# Designing a minibinder against CNL1

An arginine, flanked by a leucine and an isoleucine, places a positive charge amid the helical binding site of CNL1 (biogenesis of lysosome-related organelles complex 1 subunit CNL1, from Debaryomycetaceae). Facing it is a 63-residue binder of two helices.

Target sequence: MDEPSISHTTSSETDTSARIDDLHPIELAAHSLLTGPLDTLSDNFESLNQSQIILLTRLRVIENRLKTFKQLVESNDISEKQLLAQFNKIKDLTDRINRCLKLLDKIDSRISRLDD

Starting binder: SLEEIVEEYTEADNELKRLIKELEEEANSKNISLKKVIEILKEAKKVSKRLVKLLEEIDEELQ

A model of the two together, with the target as the first chain:
Amino acid sequence: MDEPSISHTTSSETDTSARIDDLHPIELAAHSLLTGPLDTLSDNFESLNQSQIILLTRLRVIENRLKTFKQLVESNDISEKQLLAQFNKIKDLTDRINRCLKLLDKIDSRISRLDD
Amino acid sequence: SLEEIVEEYTEADNELKRLIKELEEEANSKNISLKKVIEILKEAKKVSKRLVKLLEEIDEELQ
Repeated sequence: MDEPSISHTTSSETDTSARIDDLHPIELAAHSLLTGPLDTLSDNFESLNQSQIILLTRLRVIENRLKTFKQLVESNDISEKQLLAQFNKIKDLTDRINRCLKLLDKIDSRISRLDD
Repeated sequence: SLEEIVEEYTEADNELKRLIKELEEEANSKNISLKKVIEILKEAKKVSKRLVKLLEEIDEELQ
């Protein structure tokens, strides 16, 4: 299979647009600028998605450790009330990270459709 | 610019990672300090609010 770029690619600059006659030079420049930044954004969002999943896993471990600590101090009502407040903060962090994951999934879907 | 907002999100995400690691270390210690747990969770809540807002801004910019 012969590609037009091979048969005439390294040829003179006087006909640069001729080797890519299907596309206007301005269109080629615009495509390159858009494709490169979109790939970088996609990689960044995938990395952020993985980071948020790891944070959820760490929060689950932390929650379990604090439950064990609660059992050690449960004879003190004031300490138990303070621990319950911290569990609620952990749940709030979990909910926020889950919302971040949903937003990242939505953004990733939009970027994928731009590549179509 | 979208690139600036993504960078701000990345910086806030790194801060949240640091805070959760500190919380993890405190939760694994022999003498858990409730005062330290409270301080870390207070800051983590602040950063997590910023993360959601930044992602909402990114989502808006892509519409």

All structures are computed, and each swap's effect is inferred from a predicted interface rather than measured. Each trial alters the template, the best design so far. Swaps are always in the binder, and target residues are labelled as such.

## Trial 1: L55V and L62M

Problem: What happens when two helix 2 leucines change, through L55V and L62M?

Solution: Computed binding goes down, and the start remains the template. There, L55 rests against target C100, L103 and L104, and L62 against target I107. The variant cannot be placed reliably. Valine may be too short for its patch, but either swap could be responsible.

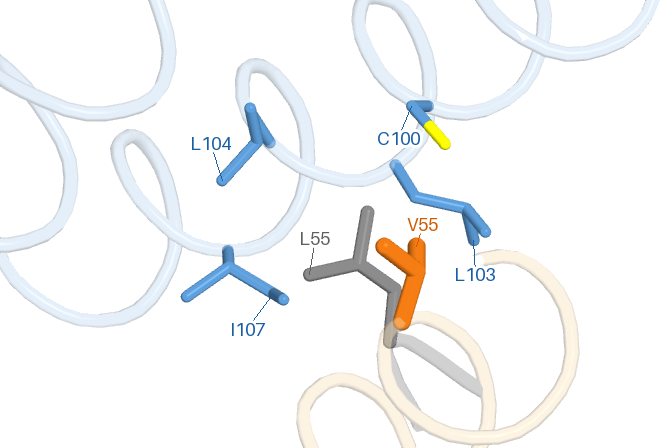
L55V is overlaid on the earlier pose, with the old side chain gray, the new one orange, and target C100, L103, L104 and I107 blue. Throughout, dashed lines are the polar contacts of just the one model drawn; a bond that most other predictions lack is treated as absent in the text.

## Trial 2: L55K

Problem: How does a charged side chain, L55K, fare here?

Solution: Computed binding goes down sharply, so leucine stays. No dependable arrangement is predicted, probably because lysine brings a charge to the nonpolar patch of target C100, L103 and L104 that leucine covers.

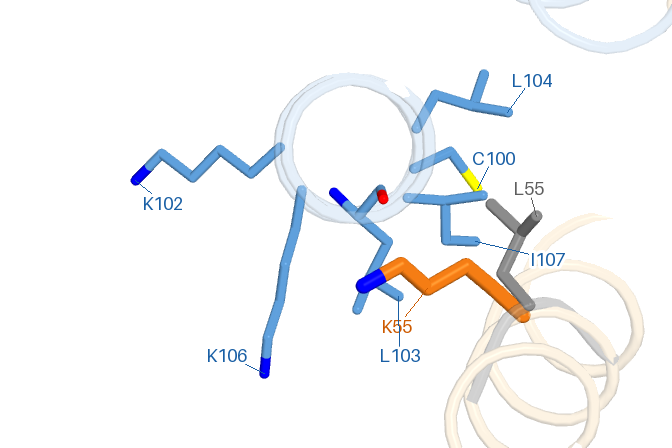
L55K is overlaid on the earlier pose near target C100, L103, L104 and K106.

## Trial 3: K45N

Problem: What does K45N do in the middle of helix 2?

Solution: It sends computed binding far up and joins the template. Lysine only grazes target D92, L93 and R96, whereas asparagine hydrogen-bonds to target R96 and the backbone of target K89. A short, neutral amide plausibly suits these positive neighbours better. Elsewhere, V37 gains a contact with target L66, while binder K17 and A44 lose some packing.

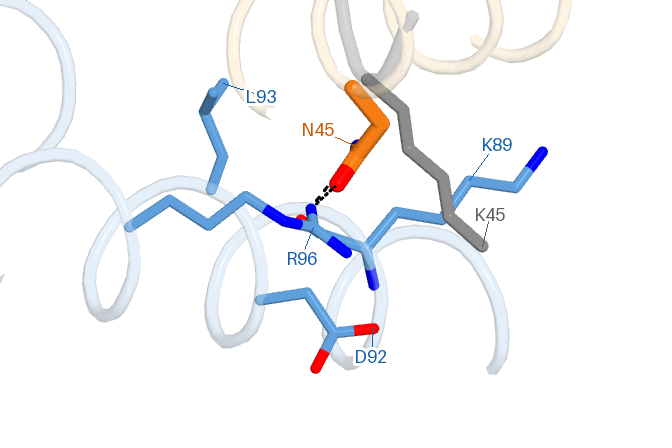
K45N is shown with target K89, D92, L93 and R96.

## Trial 4: A44I and S48A

Problem: What follows from the nearby swaps A44I and S48A?

Solution: Computed binding goes down a long way, and neither is kept. In the template, A44 lightly brushes target L93, and S48 hydrogen-bonds to target R96. Isoleucine may crowd the interface, and alanine lacks serine's hydroxyl, but the variant's placement is uncertain and the two effects cannot be separated.

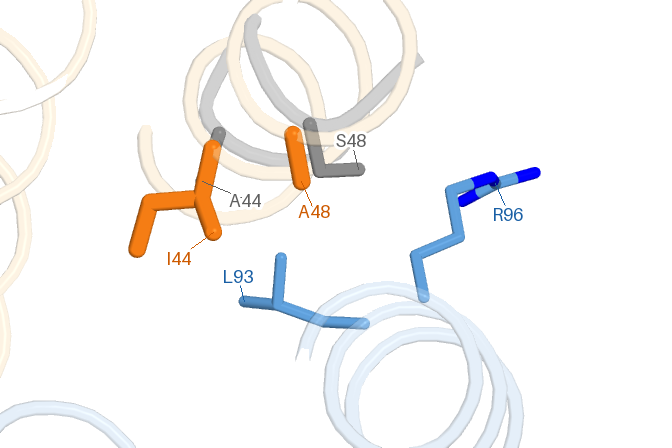
A44I and S48A are overlaid on the earlier pose beside target L93 and R96.

## Trial 5: L23K and V37L

Problem: How do L23K in helix 1 and V37L in helix 2 work together?

Solution: The pair drives computed binding far down, leaving the template unchanged. L23 normally meets target I62, and V37 meets target L66 and Q86. The variant has no trustworthy pose. A charge beside the target's isoleucine is a plausible cause, though not an isolated one.

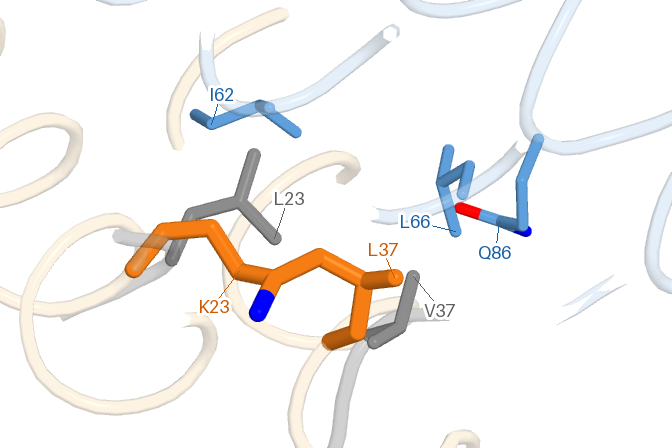
L23K and V37L appear with target I62, L66 and Q86.

## Trial 6: L16F

Problem: What does an aromatic ring, L16F, do to helix 1?

Solution: Computed binding goes down steeply, and L16 stays. Leucine touches target L55. Phenylalanine keeps that contact and adds target L93 and I97, while binder V6 reaches target L41. These added contacts do not explain the loss.

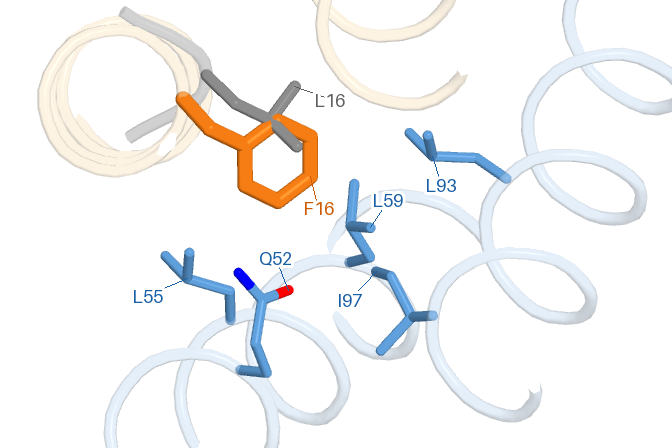
L16F is shown among target Q52, L55, L59, L93 and I97.

## Trial 7: N28A and S48W

Problem: What comes of pairing N28A, late in helix 1, with S48W in helix 2?

Solution: Computed binding goes far down, so both are dropped. The template's N28 and S48 hydrogen-bond to target R65 and R96, respectively. Alanine removes an amide and tryptophan adds considerable bulk; either might explain why the prediction finds no convincing fit.

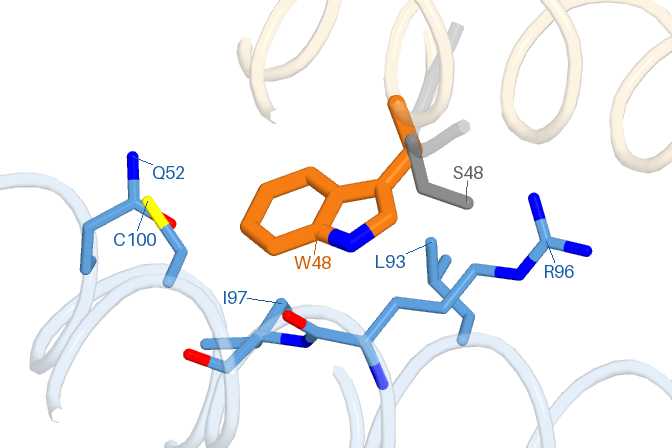
S48W is shown with target Q52, L93, R96, I97 and C100.

## Trial 8: I20F, K42D, D59L and Q63S

Problem: What results from I20F in helix 1, K42D and D59L in helix 2, and Q63S at the tail?

Solution: Computed binding goes up, and all four enter the template. F20 keeps isoleucine's contacts with target L55, R58 and L59 and extends to target L93 and I97. D42 forms a salt bridge with target K89, which lysine scarcely reached. L59 gives up aspartate's salt bridge to target K106 but lies against target K106 and I107, with a backbone hydrogen bond to target R110. Binder position 63 stays marginal. Broader nonpolar contact and charge pairing may both help, but no single swap can take the credit.

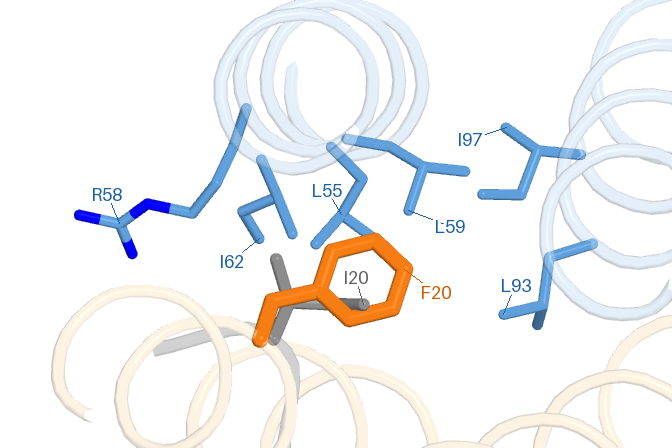
I20F appears among target L55, R58, L59, L93 and I97.

## Trial 9: V37F

Problem: How does enlarging a helix 2 residue, V37F, affect the design?

Solution: Computed binding holds about level, and the template keeps valine. The ring retains target L66 and trades target Q86 for I62, while binder A27, L34 and A44 lose packing. The gains and losses may cancel.

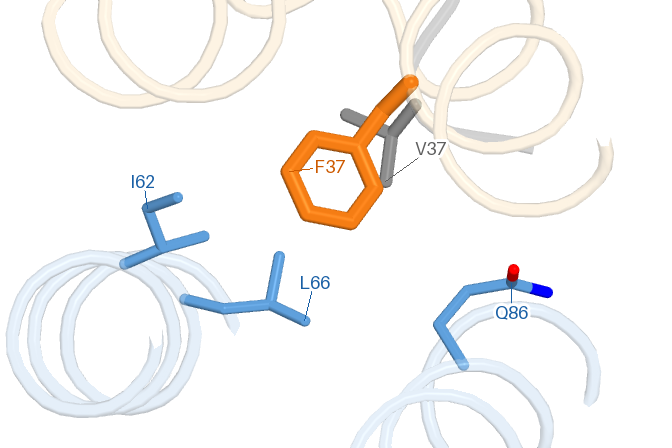
V37F is shown beside target I62, L66 and Q86.

## Trial 10: L2P and K49L

Problem: What do L2P, at the start of helix 1, and K49L, in helix 2, change?

Solution: Computed binding hardly moves, so neither is adopted. Proline touches target L41 as leucine does. L49 still leans on target R96 without lysine's like charge, yet removing that repulsion brings no clear gain in this pairing.

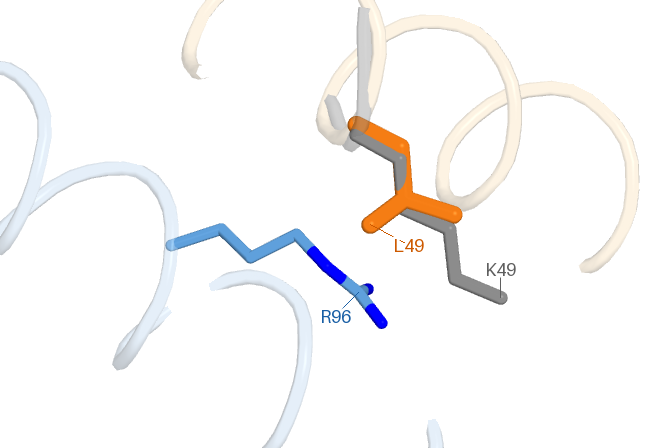
K49L is shown next to target R96.

## Trial 11: S48W

Problem: What does S48W do alone?

Solution: It takes computed binding far down, and serine stays. Serine nestles against target R96 and hydrogen-bonds to it, while the tryptophan variant has no reliable placement. The ring probably does not fit. This swap could account for trial 7, leaving the effect of N28A unknown.

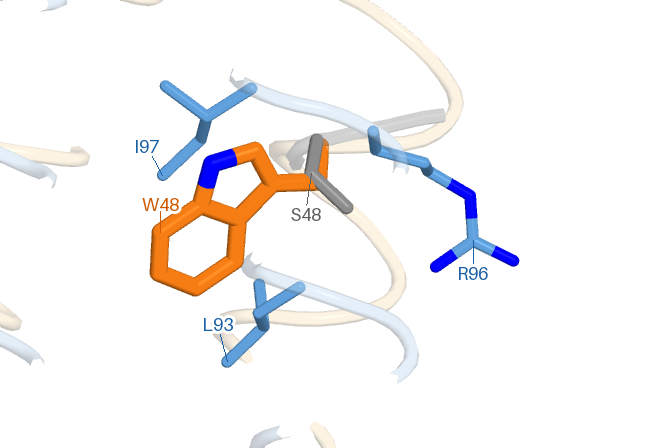
S48W is overlaid on the earlier pose with target L93, R96 and I97.

## Trial 12: V52A

Problem: What follows when V52A trims a helix 2 side chain?

Solution: Computed binding is essentially unchanged, as is the template. Valine contacts target R96 and R99, whereas alanine only skims target R96, C100 and L103. Valine's packing here seems to contribute little.

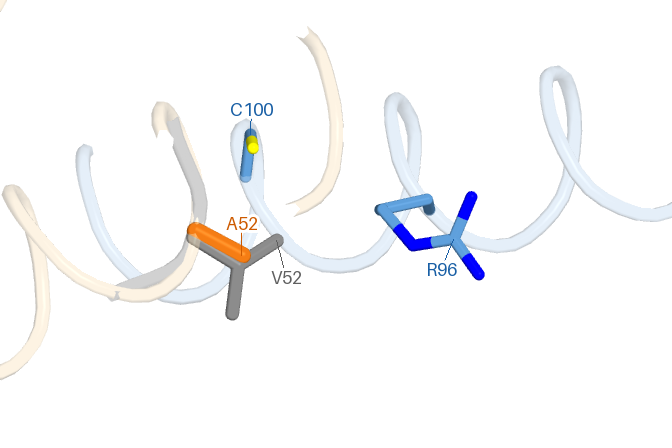
V52A is shown near target R96 and C100, with the old binder overlaid on the new pose.

## Trial 13: L16M and K49E

Problem: How does the design respond to L16M in helix 1 and K49E in helix 2?

Solution: Computed binding goes up strongly, and both are carried forward. Lysine holds a like charge near target R96; glutamate keeps the packing and forms a salt bridge. Methionine loosens leucine's contact with target L55 and just brushes target L93 and I97. The salt bridge is the likelier cause, since uncharged L49 brings no gain in trial 10, but M16 may contribute.

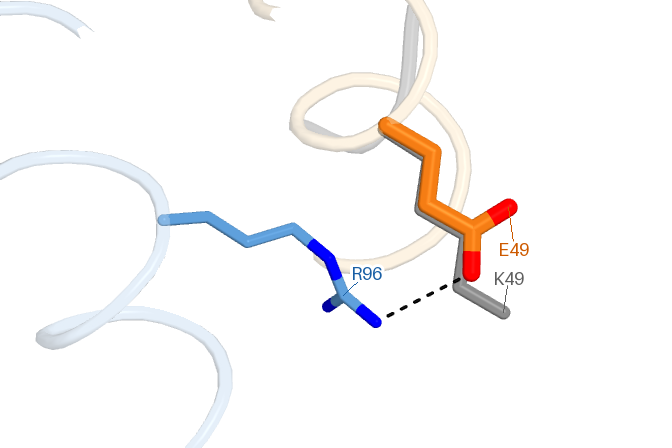
K49E is shown next to target R96.

## Trial 14: E49K and L59K

Problem: What happens with two lysines in helix 2, E49K and L59K?

Solution: Computed binding goes down, and the template stands. K49 replaces the salt bridge to target R96 with a like charge. K59 sits near target K106 and loses leucine's packing on target K106 and I107, along with the backbone hydrogen bond to target R110. Repulsion at either position could be responsible.

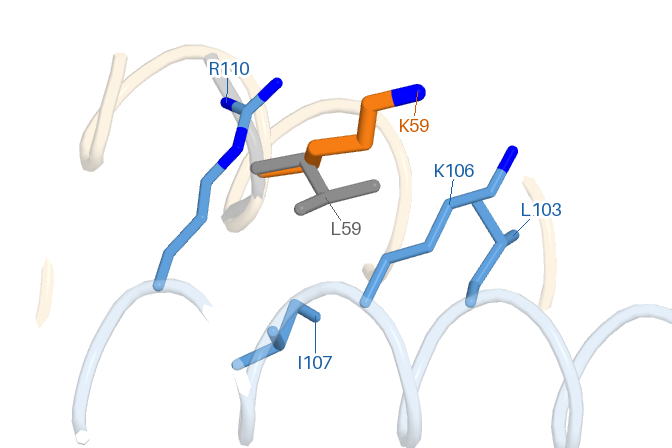
L59K appears with target L103, K106, I107 and R110.

## Trial 15: V6L, L23K, L34K and L41D

Problem: What is the effect of V6L and L23K in helix 1 with L34K and L41D in helix 2?

Solution: Together they push computed binding far down, and none is kept. L6 and K23 keep their positions' old contacts and add target N44 and Q86, respectively. However, K34 largely abandons leucine's patch of target S79, Q82 and L83. D41 hydrogen-bonds to target Q86 but loses target I90, and binder D42 and N45 lose their bonds to target K89. Charging three leucine positions probably costs more than the new polar contacts return.

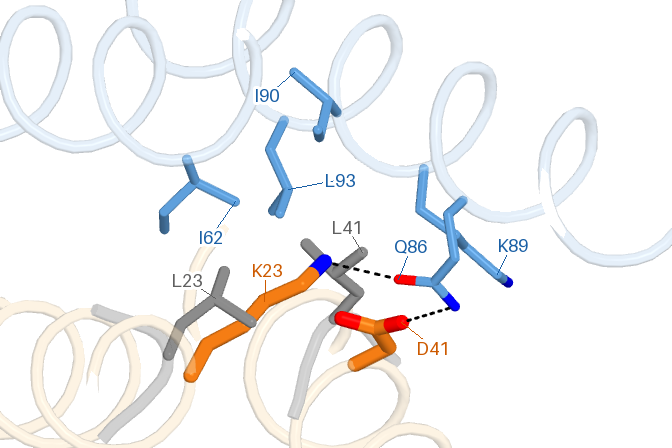
L41D and L23K are shown with target I62, Q86, K89 and I90.

## Trial 16: D13E, L34F, V37K and I58M

Problem: How does D13E in helix 1 combine with L34F, V37K and I58M in helix 2?

Solution: Computed binding goes down heavily, so the template is retained. E13 preserves the hydrogen bonds to target S51 and Q52, M58 still meets target F45 and I107, and F34 adds target V73 and Q86. K37 loses target Q86 and puts a charge by target L66. That may be costly, but the contacts do not clearly explain so large a drop.

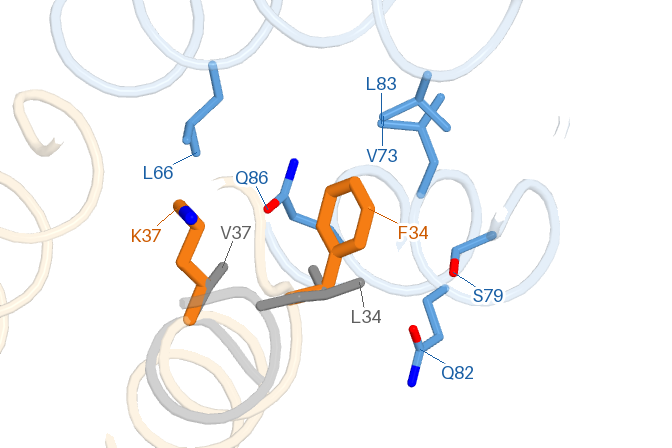
L34F and V37K appear among target L66, V73, L83 and Q86.

## Trial 17: D13E, L23Y, I38T and L62V

Problem: What about D13E and L23Y in helix 1 with I38T and L62V in helix 2?

Solution: Computed binding again goes far down, and the set is discarded. E13 keeps the hydrogen bond to target S51 but loses the one to target Q52. T38 exchanges packing on target Q86 for a hydrogen bond. Y23 and V62 still touch target I62 and R110, respectively. Despite new hydrogen bonds elsewhere, binder F20, E24 and L34 each lose a nonpolar contact, suggesting a poorer overall fit.

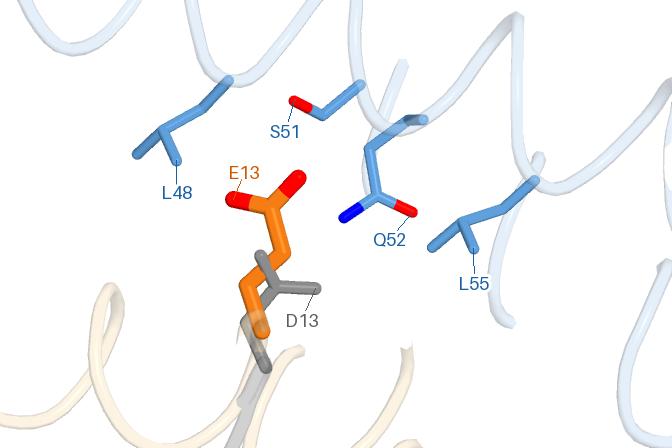
D13E is shown with target L48, S51, Q52 and L55.

## The design with L16M, I20F, K42D, K45N, K49E, D59L and Q63S

The best design comes from trial 13. Its interface is confidently predicted, and its computed binding is far above the start's.

Final binder: SLEEIVEEYTEADNEMKRLFKELEEEANSKNISLKKVIEILDEANKVSERLVKLLEEILEELS

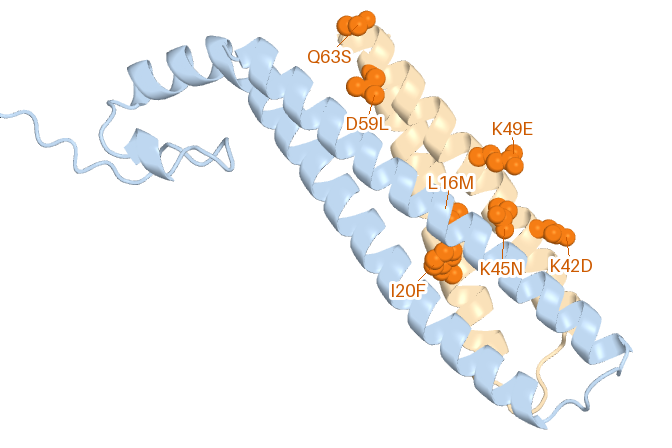
The whole final complex shows the target pale blue, the binder pale orange, and side chains that differ from the start as orange spheres.

## What this target wants

The predictions favor neutral polar or acidic side chains facing target K89 and R96. Binder N45 has the clearest support, from a single swap. Binder D42 and E49 add salt bridges, although each arrives with other changes.

Around this polar centre, the predictions favor nonpolar packing: binder L55 against target C100, L103 and L104, F20 spanning target L55 and I97, and L59 by target I107. Combined swaps suggest keeping binder positions 23, 34, 37 and 41 nonpolar too, and retaining D13 opposite target S51 and Q52. The binder tolerates phenylalanine at 37 and alanine at 52.

In the binder, the predictions disfavor lysine at 55, tryptophan in place of the small S48, and phenylalanine at 16, where leucine or methionine is accommodated. Lysines facing the target's positive residues, and charges on its nonpolar patches, also appear best avoided.